# Reading an antibody interface against a Campylobacter DUF1018 protein

Our target was a DUF1018 domain-containing protein from Campylobacter, possibly just one domain of it: MTEKQAMLRRQLLSKIHTHKRYKELKASDAWETFLDCHFKICSSAKLSIKELYSCLDLLNGAINSVDEIDFKGREVIARDKKAISSAAQVDRIKELMKIIGWDELRLKKFVIKQLKIIADPFKMSVKNSSKLIYILGKIAKDKKA

Our starting binder was this antibody Fv: VH: QVQLVQSGAEVKKPGSSVKVSCKASGGTFSFSLLSWVRQAPGQGLEWMGWIFPAFDFINYAQKFQGRVIITADESSNTAYMELNSLKSEDTAVYYCAKKVPVEEEDGGKKTKKISEIWGQGTMVTVSS VL: DIVLTQTPLSLPVSLGDQASISCRSSQSFLDSYGKNKLHWYLQKPGQSPKLLIYKVSNRASGVPDRFSGSGSGTDFTLKISRVEAEDLGVYFCSQGGYRAKVTFGAGTKLELK

This is the structural model for those sequences.
Amino acid sequence: MTEKQAMLRRQLLSKIHTHKRYKELKASDAWETFLDCHFKICSSAKLSIKELYSCLDLLNGAINSVDEIDFKGREVIARDKKAISSAAQVDRIKELMKIIGWDELRLKKFVIKQLKIIADPFKMSVKNSSKLIYILGKIAKDKKA
Amino acid sequence: QVQLVQSGAEVKKPGSSVKVSCKASGGTFSFSLLSWVRQAPGQGLEWMGWIFPAFDFINYAQKFQGRVIITADESSNTAYMELNSLKSEDTAVYYCAKKVPVEEEDGGKKTKKISEIWGQGTMVTVSS
Amino acid sequence: DIVLTQTPLSLPVSLGDQASISCRSSQSFLDSYGKNKLHWYLQKPGQSPKLLIYKVSNRASGVPDRFSGSGSGTDFTLKISRVEAEDLGVYFCSQGGYRAKVTFGAGTKLELK
Repeated sequence: MTEKQAMLRRQLLSKIHTHKRYKELKASDAWETFLDCHFKICSSAKLSIKELYSCLDLLNGAINSVDEIDFKGREVIARDKKAISSAAQVDRIKELMKIIGWDELRLKKFVIKQLKIIADPFKMSVKNSSKLIYILGKIAKDKKA
Repeated sequence: QVQLVQSGAEVKKPGSSVKVSCKASGGTFSFSLLSWVRQAPGQGLEWMGWIFPAFDFINYAQKFQGRVIITADESSNTAYMELNSLKSEDTAVYYCAKKVPVEEEDGGKKTKKISEIWGQGTMVTVSS
Repeated sequence: DIVLTQTPLSLPVSLGDQASISCRSSQSFLDSYGKNKLHWYLQKPGQSPKLLIYKVSNRASGVPDRFSGSGSGTDFTLKISRVEAEDLGVYFCSQGGYRAKVTFGAGTKLELK
């Protein structure tokens, strides 16, 4: 999922969760039932971008039903949540280690002590790997200067 | 101040049908769930089904599938429960119920809680 | 469907006693957030049921703090720290949304010895 798609997704979820009808459904303990009836799922966090648009249309009254479940779009969301770091991210971490002059032990200590992440630095989540890349990039820049 | 007012008591013969109404006032009707529950004399509570009026979604308890019809009229804020092929064991008080949000203040601090509003009940007696 | 088994079916007490009522489900039931929609109701003679506790441990509006709920998995408990005369009646547990269905326990009658 691209960064642009992830931003759009956050915006759509924000629109849904601030919607007057969402708040009414949540307050009367009917939100999960609404999602189950329309989408056969109990959390808006698992909906695809296409389904998030449909959810807004339902809340706005623009439509009364959803014709199809976007299983392929949901698979993208499920993979992102379970995704471990890509080969490209691992390669970037290793490149930055060479610039900084760190071995694997130094990196592991840094991740645990400074970032407070208890994980293998080469098998972390995509989110945590991106965080590590950003921080190592700043350290590498300071070392070259 | 959500209120649920049900239709009056009915006496029915076996094999006939009964249709109980439940009129909602206050709060939301269409964008909420409304349940039907019955209680035979001296017995426990038995869920019959619910309706989501805005979308005409209906879910029935398996025991009543095929005999119960739950409907809603959004223009009158009224739900209906129809039970067909009545038997003596269908003699019961029939309730409608829905959950509503309630905001409470305790020392000036607001909290959000849930309450559940029940209709007054409708006695349906099935006798030969 | 989920079956809820309440014990005891009858609970004789003296006023001021602590009371404890058990509700056990035939299988685990969790919503999308890992929470049980297990509720407790009190029905006094001649009245409609009244919601006491929702989602295991949350007191409904206007319910005194002598009522508490707890439990997880398949085992749930309602406790009354000091029974008062207004607490007498029949207590029901319910599960309120597993696969969009509702079920009730058979009830526990809280009555004077």

The site was mostly helical, running from R21 to S43, with L58, L59 and N64 alongside. It offered hydrophobic side chains such as L25 and F34, and acidic ones at D29, E32 and D36. Heavy-chain aromatics covered the hydrophobic part, while two light-chain lysines paired with D29 and E32.

H: and L: mark the heavy and light chains, numbered sequentially rather than by an antibody scheme, and residues without a prefix are the target's. Each mutant was made from the best design so far, the template. Every structure and outcome you'll meet was computed, not measured, and may be mistaken.

## 1. H:K99H/L:Y33T

The binder bearing H:K99H/L:Y33T was predicted to stick far worse than the template. H:K99, in CDR-H3, had only grazed S28 and D29, and L:Y33, in CDR-L1, had grazed S43. The mutant found no reliable pose. Such faint contacts don't explain so large a loss, and we can't say which edit caused it.

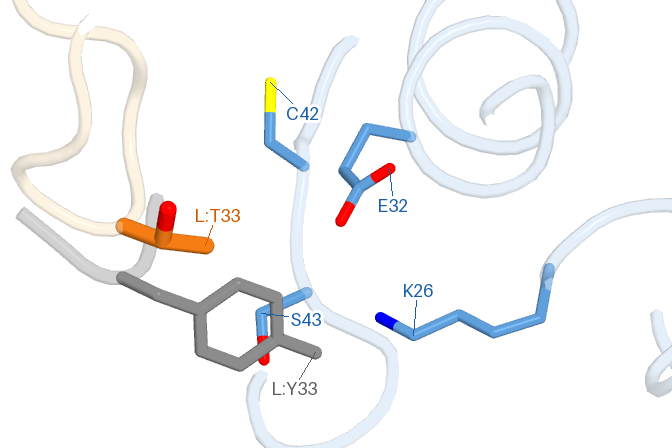
L:Y33T laid onto the template's pose near E32, C42 and S43, with the old side chain gray, the new one orange and target residues blue. Each close-up shows one of several predicted models, with close polar atoms joined by dashes; the text goes by what most predictions agree on, which may be fewer bonds.

## 2. H:F57G/L:S32G

After H:F57G/L:S32G, predicted affinity fell. H:F57, in CDR-H2, had rested against C37 and H38, whereas glycine hardly reached C37. In CDR-L1, L:G32 brushed C42, as the serine had, and also S43, while L:D31 gained contact with E32. Losing the ring seems the likelier cause, though the edits weren't separated.

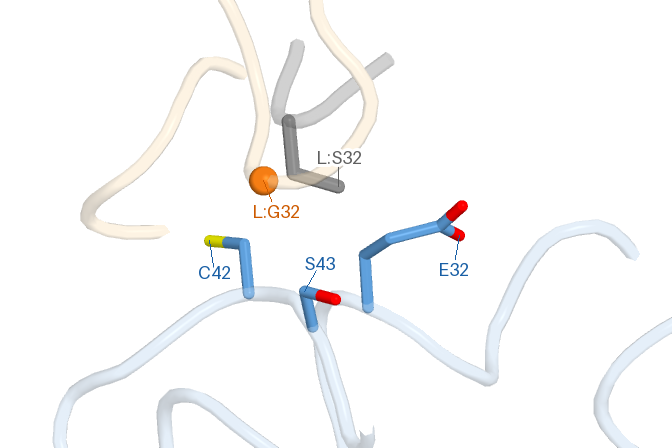
L:S32G beside the target's E32, C42 and S43.

## 3. H:F52Y

Here H:F52Y sharply lowered predicted binding. This CDR-H2 phenylalanine had nestled against L25 and F34, and with tyrosine the complex could not be modelled with confidence. Notice that we added only a hydroxyl. Perhaps that greasy spot had no room for it, or no hydrogen-bond partner.

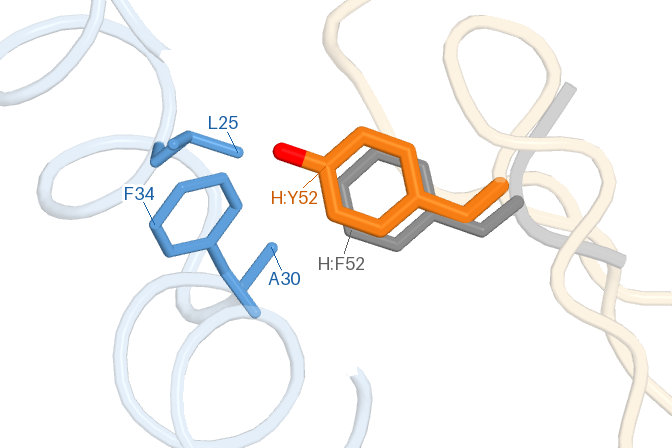
H:F52Y with L25, A30 and F34.

## 4. H:L33Y/L:S32G

With H:L33Y/L:S32G, the binder was expected to hold less well than the template. H:L33, in CDR-H1, had sat against A30 and T33, and L:S32 had skimmed C42. No dependable pose emerged. Tyrosine may have been too bulky so close to the helix, but the glycine, present in mutant 2 as well, could share the blame.

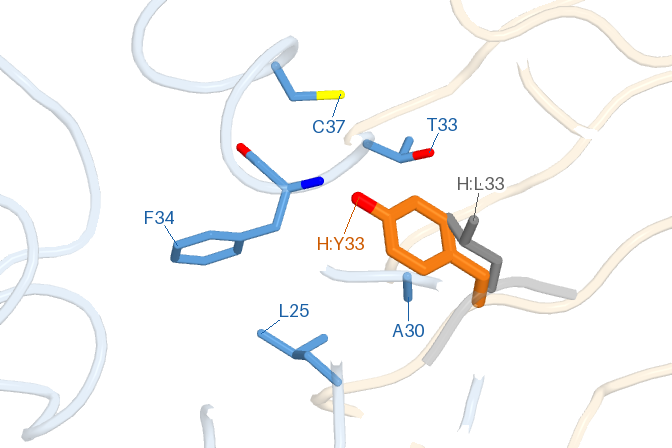
H:L33Y among L25, A30, T33, F34 and C37.

## 5. H:F55L

H:F55L brought a large loss in computed affinity. From CDR-H2, H:F55 had reached F34, H38, L58 and N64, and the leucine mutant had no convincing placement. Leucine is hydrophobic too, so greasiness alone was apparently not enough. Spanning those residues probably took a broad, flat ring.

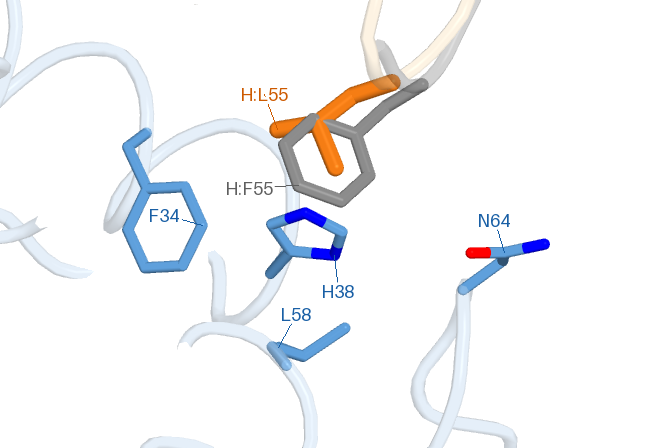
H:F55L laid onto the template's pose, with F34, H38, L58 and N64.

## 6. H:F31D

H:F31D cut predicted binding steeply. The CDR-H1 ring had lain against R21 and L25, and with aspartate the pose became uncertain. You might have expected a salt bridge to R21. But a short carboxylate covers little of a leucine, and nearby E24 may have repelled it.

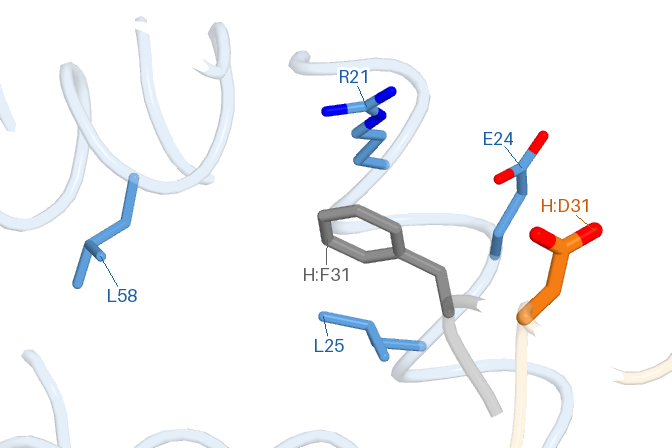
H:F31D laid onto the template's pose, near R21, E24, L25 and L58.

## 7. H:F31I/H:F57Y

The mutant carrying H:F31I/H:F57Y was predicted to bind far more weakly than the template, and had no trustworthy pose. Branched isoleucine replaced the ring on R21 and L25, while the ring on C37 and H38 gained a hydroxyl. Either change could have spoiled the fit.

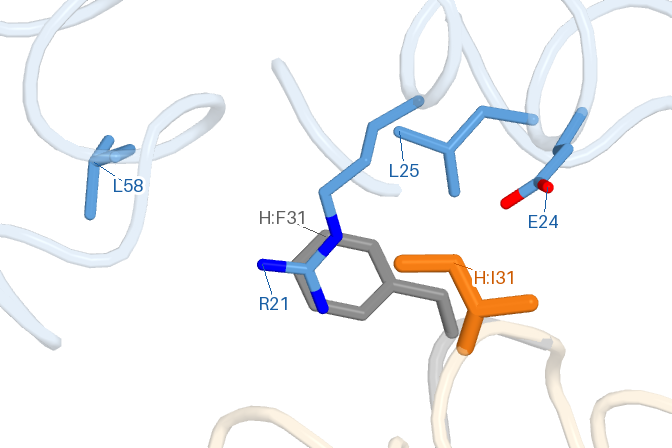
H:F31I near R21, E24, L25 and L58.

## 8. H:F57W

After H:F57W, modelled affinity dropped far below the template's. Phenylalanine had fitted against C37 and H38, but tryptophan gave no credible complex. Since this edit came alone, it suggests a size limit here: the larger double ring probably crowded the helix.

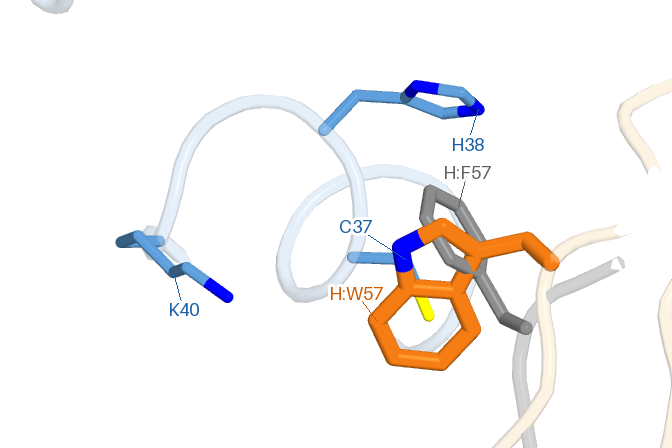
H:F57W beside C37, H38 and K40.

## 9. L:S32T

L:S32T kept predicted binding about steady. Serine had only skimmed C42, and threonine, with its extra methyl, made fuller contact. That closer touch on a target loop brought no clear benefit, so the starting design remained our template.

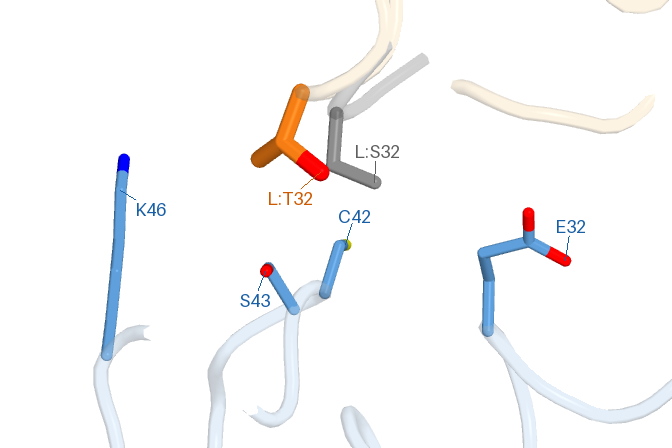
L:S32T with E32, C42, S43 and K46.

## 10. L:A100R

The binder bearing L:A100R was predicted to stick better than the template. This CDR-L3 alanine had scarcely reached D36. Arginine formed a salt bridge with D36, hydrogen-bonded to its backbone and lay against both D36 and C37. Those gains apparently outweighed the like charge of nearby K40 and the loss of H:W50's contact with C37. This mutant became the template.

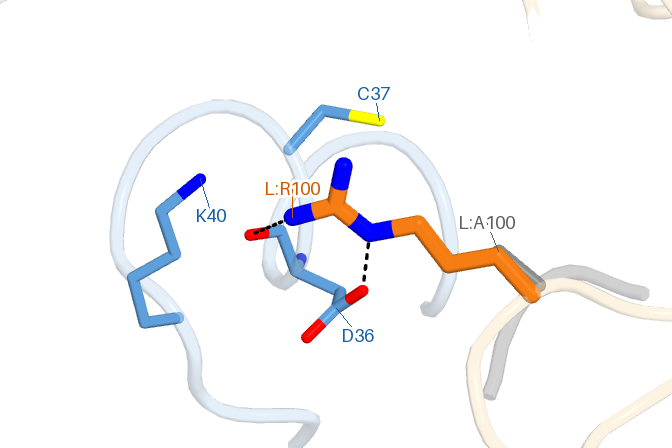
L:A100R with D36, C37 and K40.

## 11. H:F57L

After H:F57L, predicted affinity was roughly on a par with the template's. Leucine kept the contacts with C37 and H38, while H:F55 picked up L58 and L:Y33 picked up E32. So this position, unlike H:55, seemed to accept a medium-sized hydrophobe without a ring. With no clear gain, H:F57 stayed.

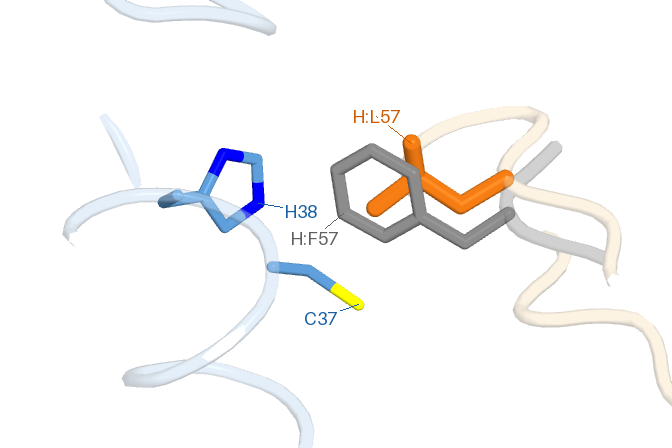
H:F57L beside C37 and H38.

## 12. H:F52E/H:F57I

Here H:F52E/H:F57I greatly weakened computed binding and left the pose unresolved. Glutamate put a charge where the ring had met L25 and F34, and burying a charge is costly. That is the natural suspect, but isoleucine branches closer to the backbone than leucine and may also have fitted C37 and H38 poorly.

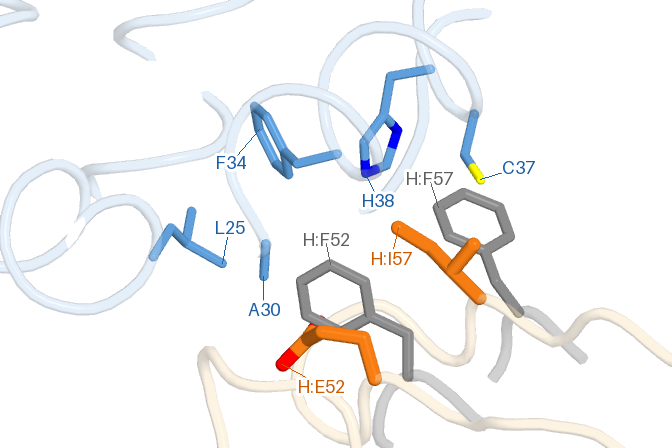
H:F52E/H:F57I with L25, A30, F34, C37 and H38.

## 13. H:W50Q

With H:W50Q, the binder was expected to grip less tightly than the template. The CDR-H2 tryptophan had pressed on T33, which glutamine only brushed. Now look at the neighbours: H:F57 lost H38, and L:R100 lost both C37 and its hydrogen bond to the D36 backbone. The big ring may have been holding them in position.

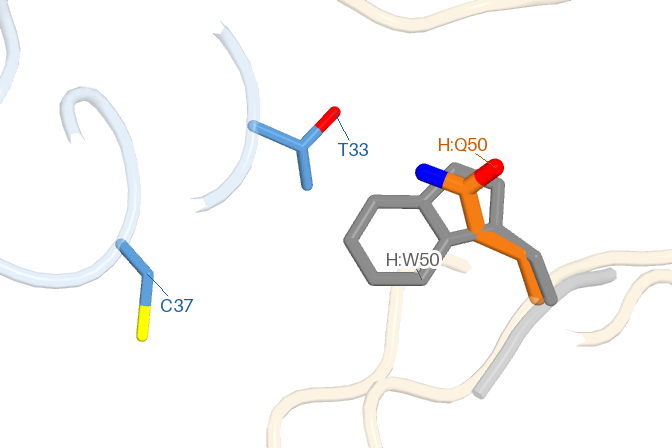
H:W50Q near T33 and C37.

## 14. H:L33G

H:L33G led to a severe loss of predicted affinity. Leucine had covered A30 and T33, and without it no firm pose was found. Glycine probably left a cavity against the helix, and may also have loosened CDR-H1.

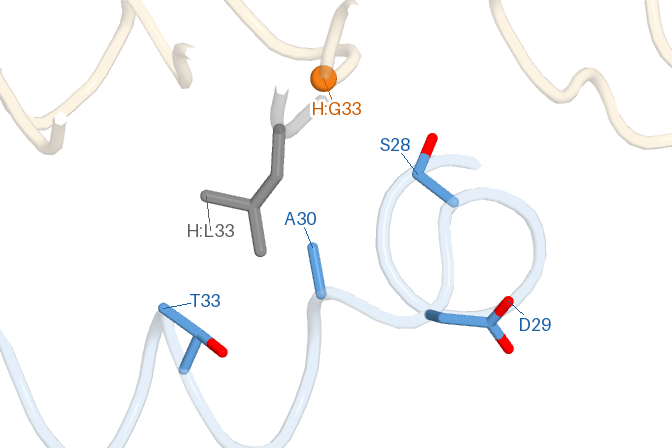
H:L33G with S28, D29, A30 and T33.

## 15. H:L33V

H:L33V left modelled binding essentially unchanged. The shorter valine gave up A30 but still sat against T33. Set beside glycine and tyrosine, that suggests a modest aliphatic side chain was enough here. The template kept its leucine.

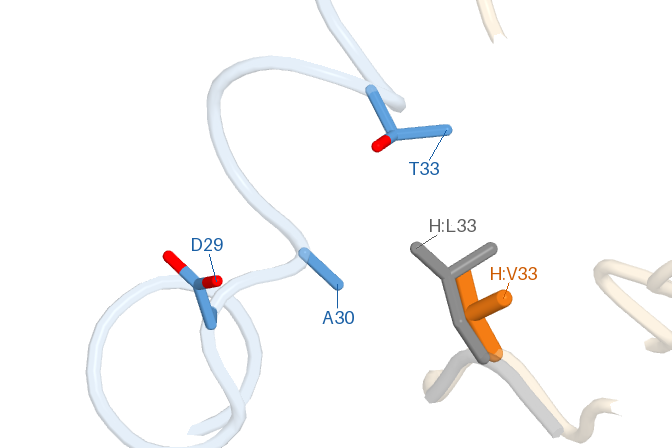
H:L33V with D29, A30 and T33.

## 16. H:F31Y/H:P101V

The binder bearing H:F31Y/H:P101V was predicted to hold on better than the template. Tyrosine preserved the ring's contacts with R21 and L25. In CDR-H3, proline had simply leaned on A27. Valine touched both A27 and D29 and made a backbone-to-backbone hydrogen bond with A27, plausibly because it has the amide hydrogen that proline lacks.

Around them, H:F52 gained T33, H:F55 gained L58 and H:I114 gained D29, while L:K37 and L:K55 lost their salt bridges to D29. Neither edit was tried alone, so we can't divide the credit. Both went into the new template.

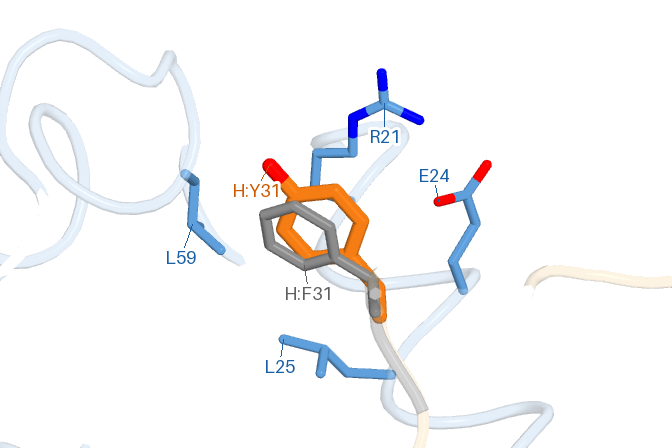
H:F31Y near R21, E24, L25 and L59.

## 17. H:Y31R

After H:Y31R, predicted affinity fell a long way, and the binder could no longer be placed with confidence. Arginine removed the ring from R21 and L25 and presumably set a positive charge beside R21. With aspartate also faring badly, this spot appeared to prefer an uncharged ring to either charge. H:Y31 stayed.

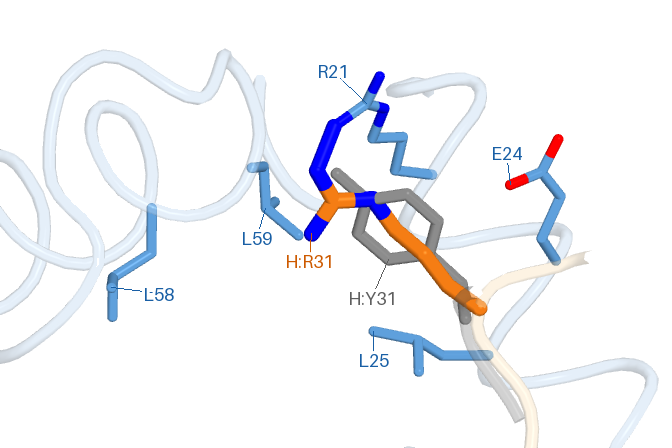
H:Y31R among R21, E24, L25, L58 and L59.

## What this target wants

The best design was mutant 16, carrying H:F31Y/H:P101V/L:A100R. It was predicted to bind far better than the start, with moderate confidence in its modelled interface.

Its sequence was: VH: QVQLVQSGAEVKKPGSSVKVSCKASGGTFSYSLLSWVRQAPGQGLEWMGWIFPAFDFINYAQKFQGRVIITADESSNTAYMELNSLKSEDTAVYYCAKKVVVEEEDGGKKTKKISEIWGQGTMVTVSS VL: DIVLTQTPLSLPVSLGDQASISCRSSQSFLDSYGKNKLHWYLQKPGQSPKLLIYKVSNRASGVPDRFSGSGSGTDFTLKISRVEAEDLGVYFCSQGGYRRKVTFGAGTKLELK

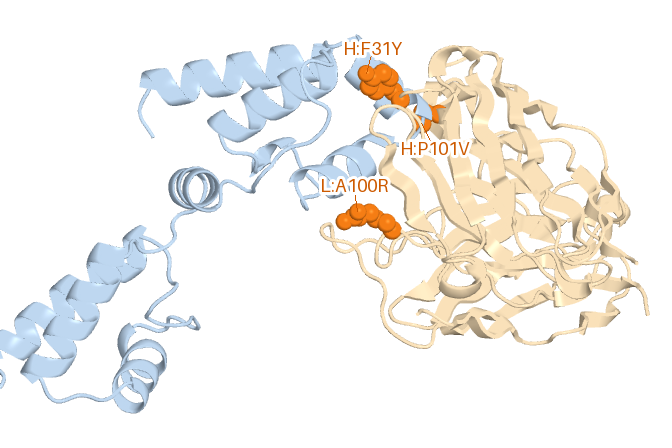
The whole final complex, target pale blue and binder pale orange, with side chains that differ from the start as orange spheres.

So what did the predictions favor? At the centre, they favored phenylalanine at H:52, against L25 and F34, and at H:55, against F34, H38 and L58. H:31 suited phenylalanine or tyrosine over R21 and L25, and H:50 did better with tryptophan on T33. Two positions allowed some choice: leucine or valine at H:33, and phenylalanine or leucine at H:57.

Around that core, they favored arginine at L:100, paired with D36, and a backbone able to hydrogen-bond with A27 at H:101, though valine there was only tested alongside H:Y31. The final model also had H:T28 hydrogen-bonded to E24, L:Y33 to the C42 backbone, and L:K37 salt-bridged to E32, none of them probed alone.

The predictions argued against a charge at H:31, a hydroxyl or probably a charge at H:52, leucine at H:55, glutamine at H:50, glycine at H:33 and tryptophan at H:57. They favored a closely fitted, uncharged core, with a positive side chain reaching the acid at its edge.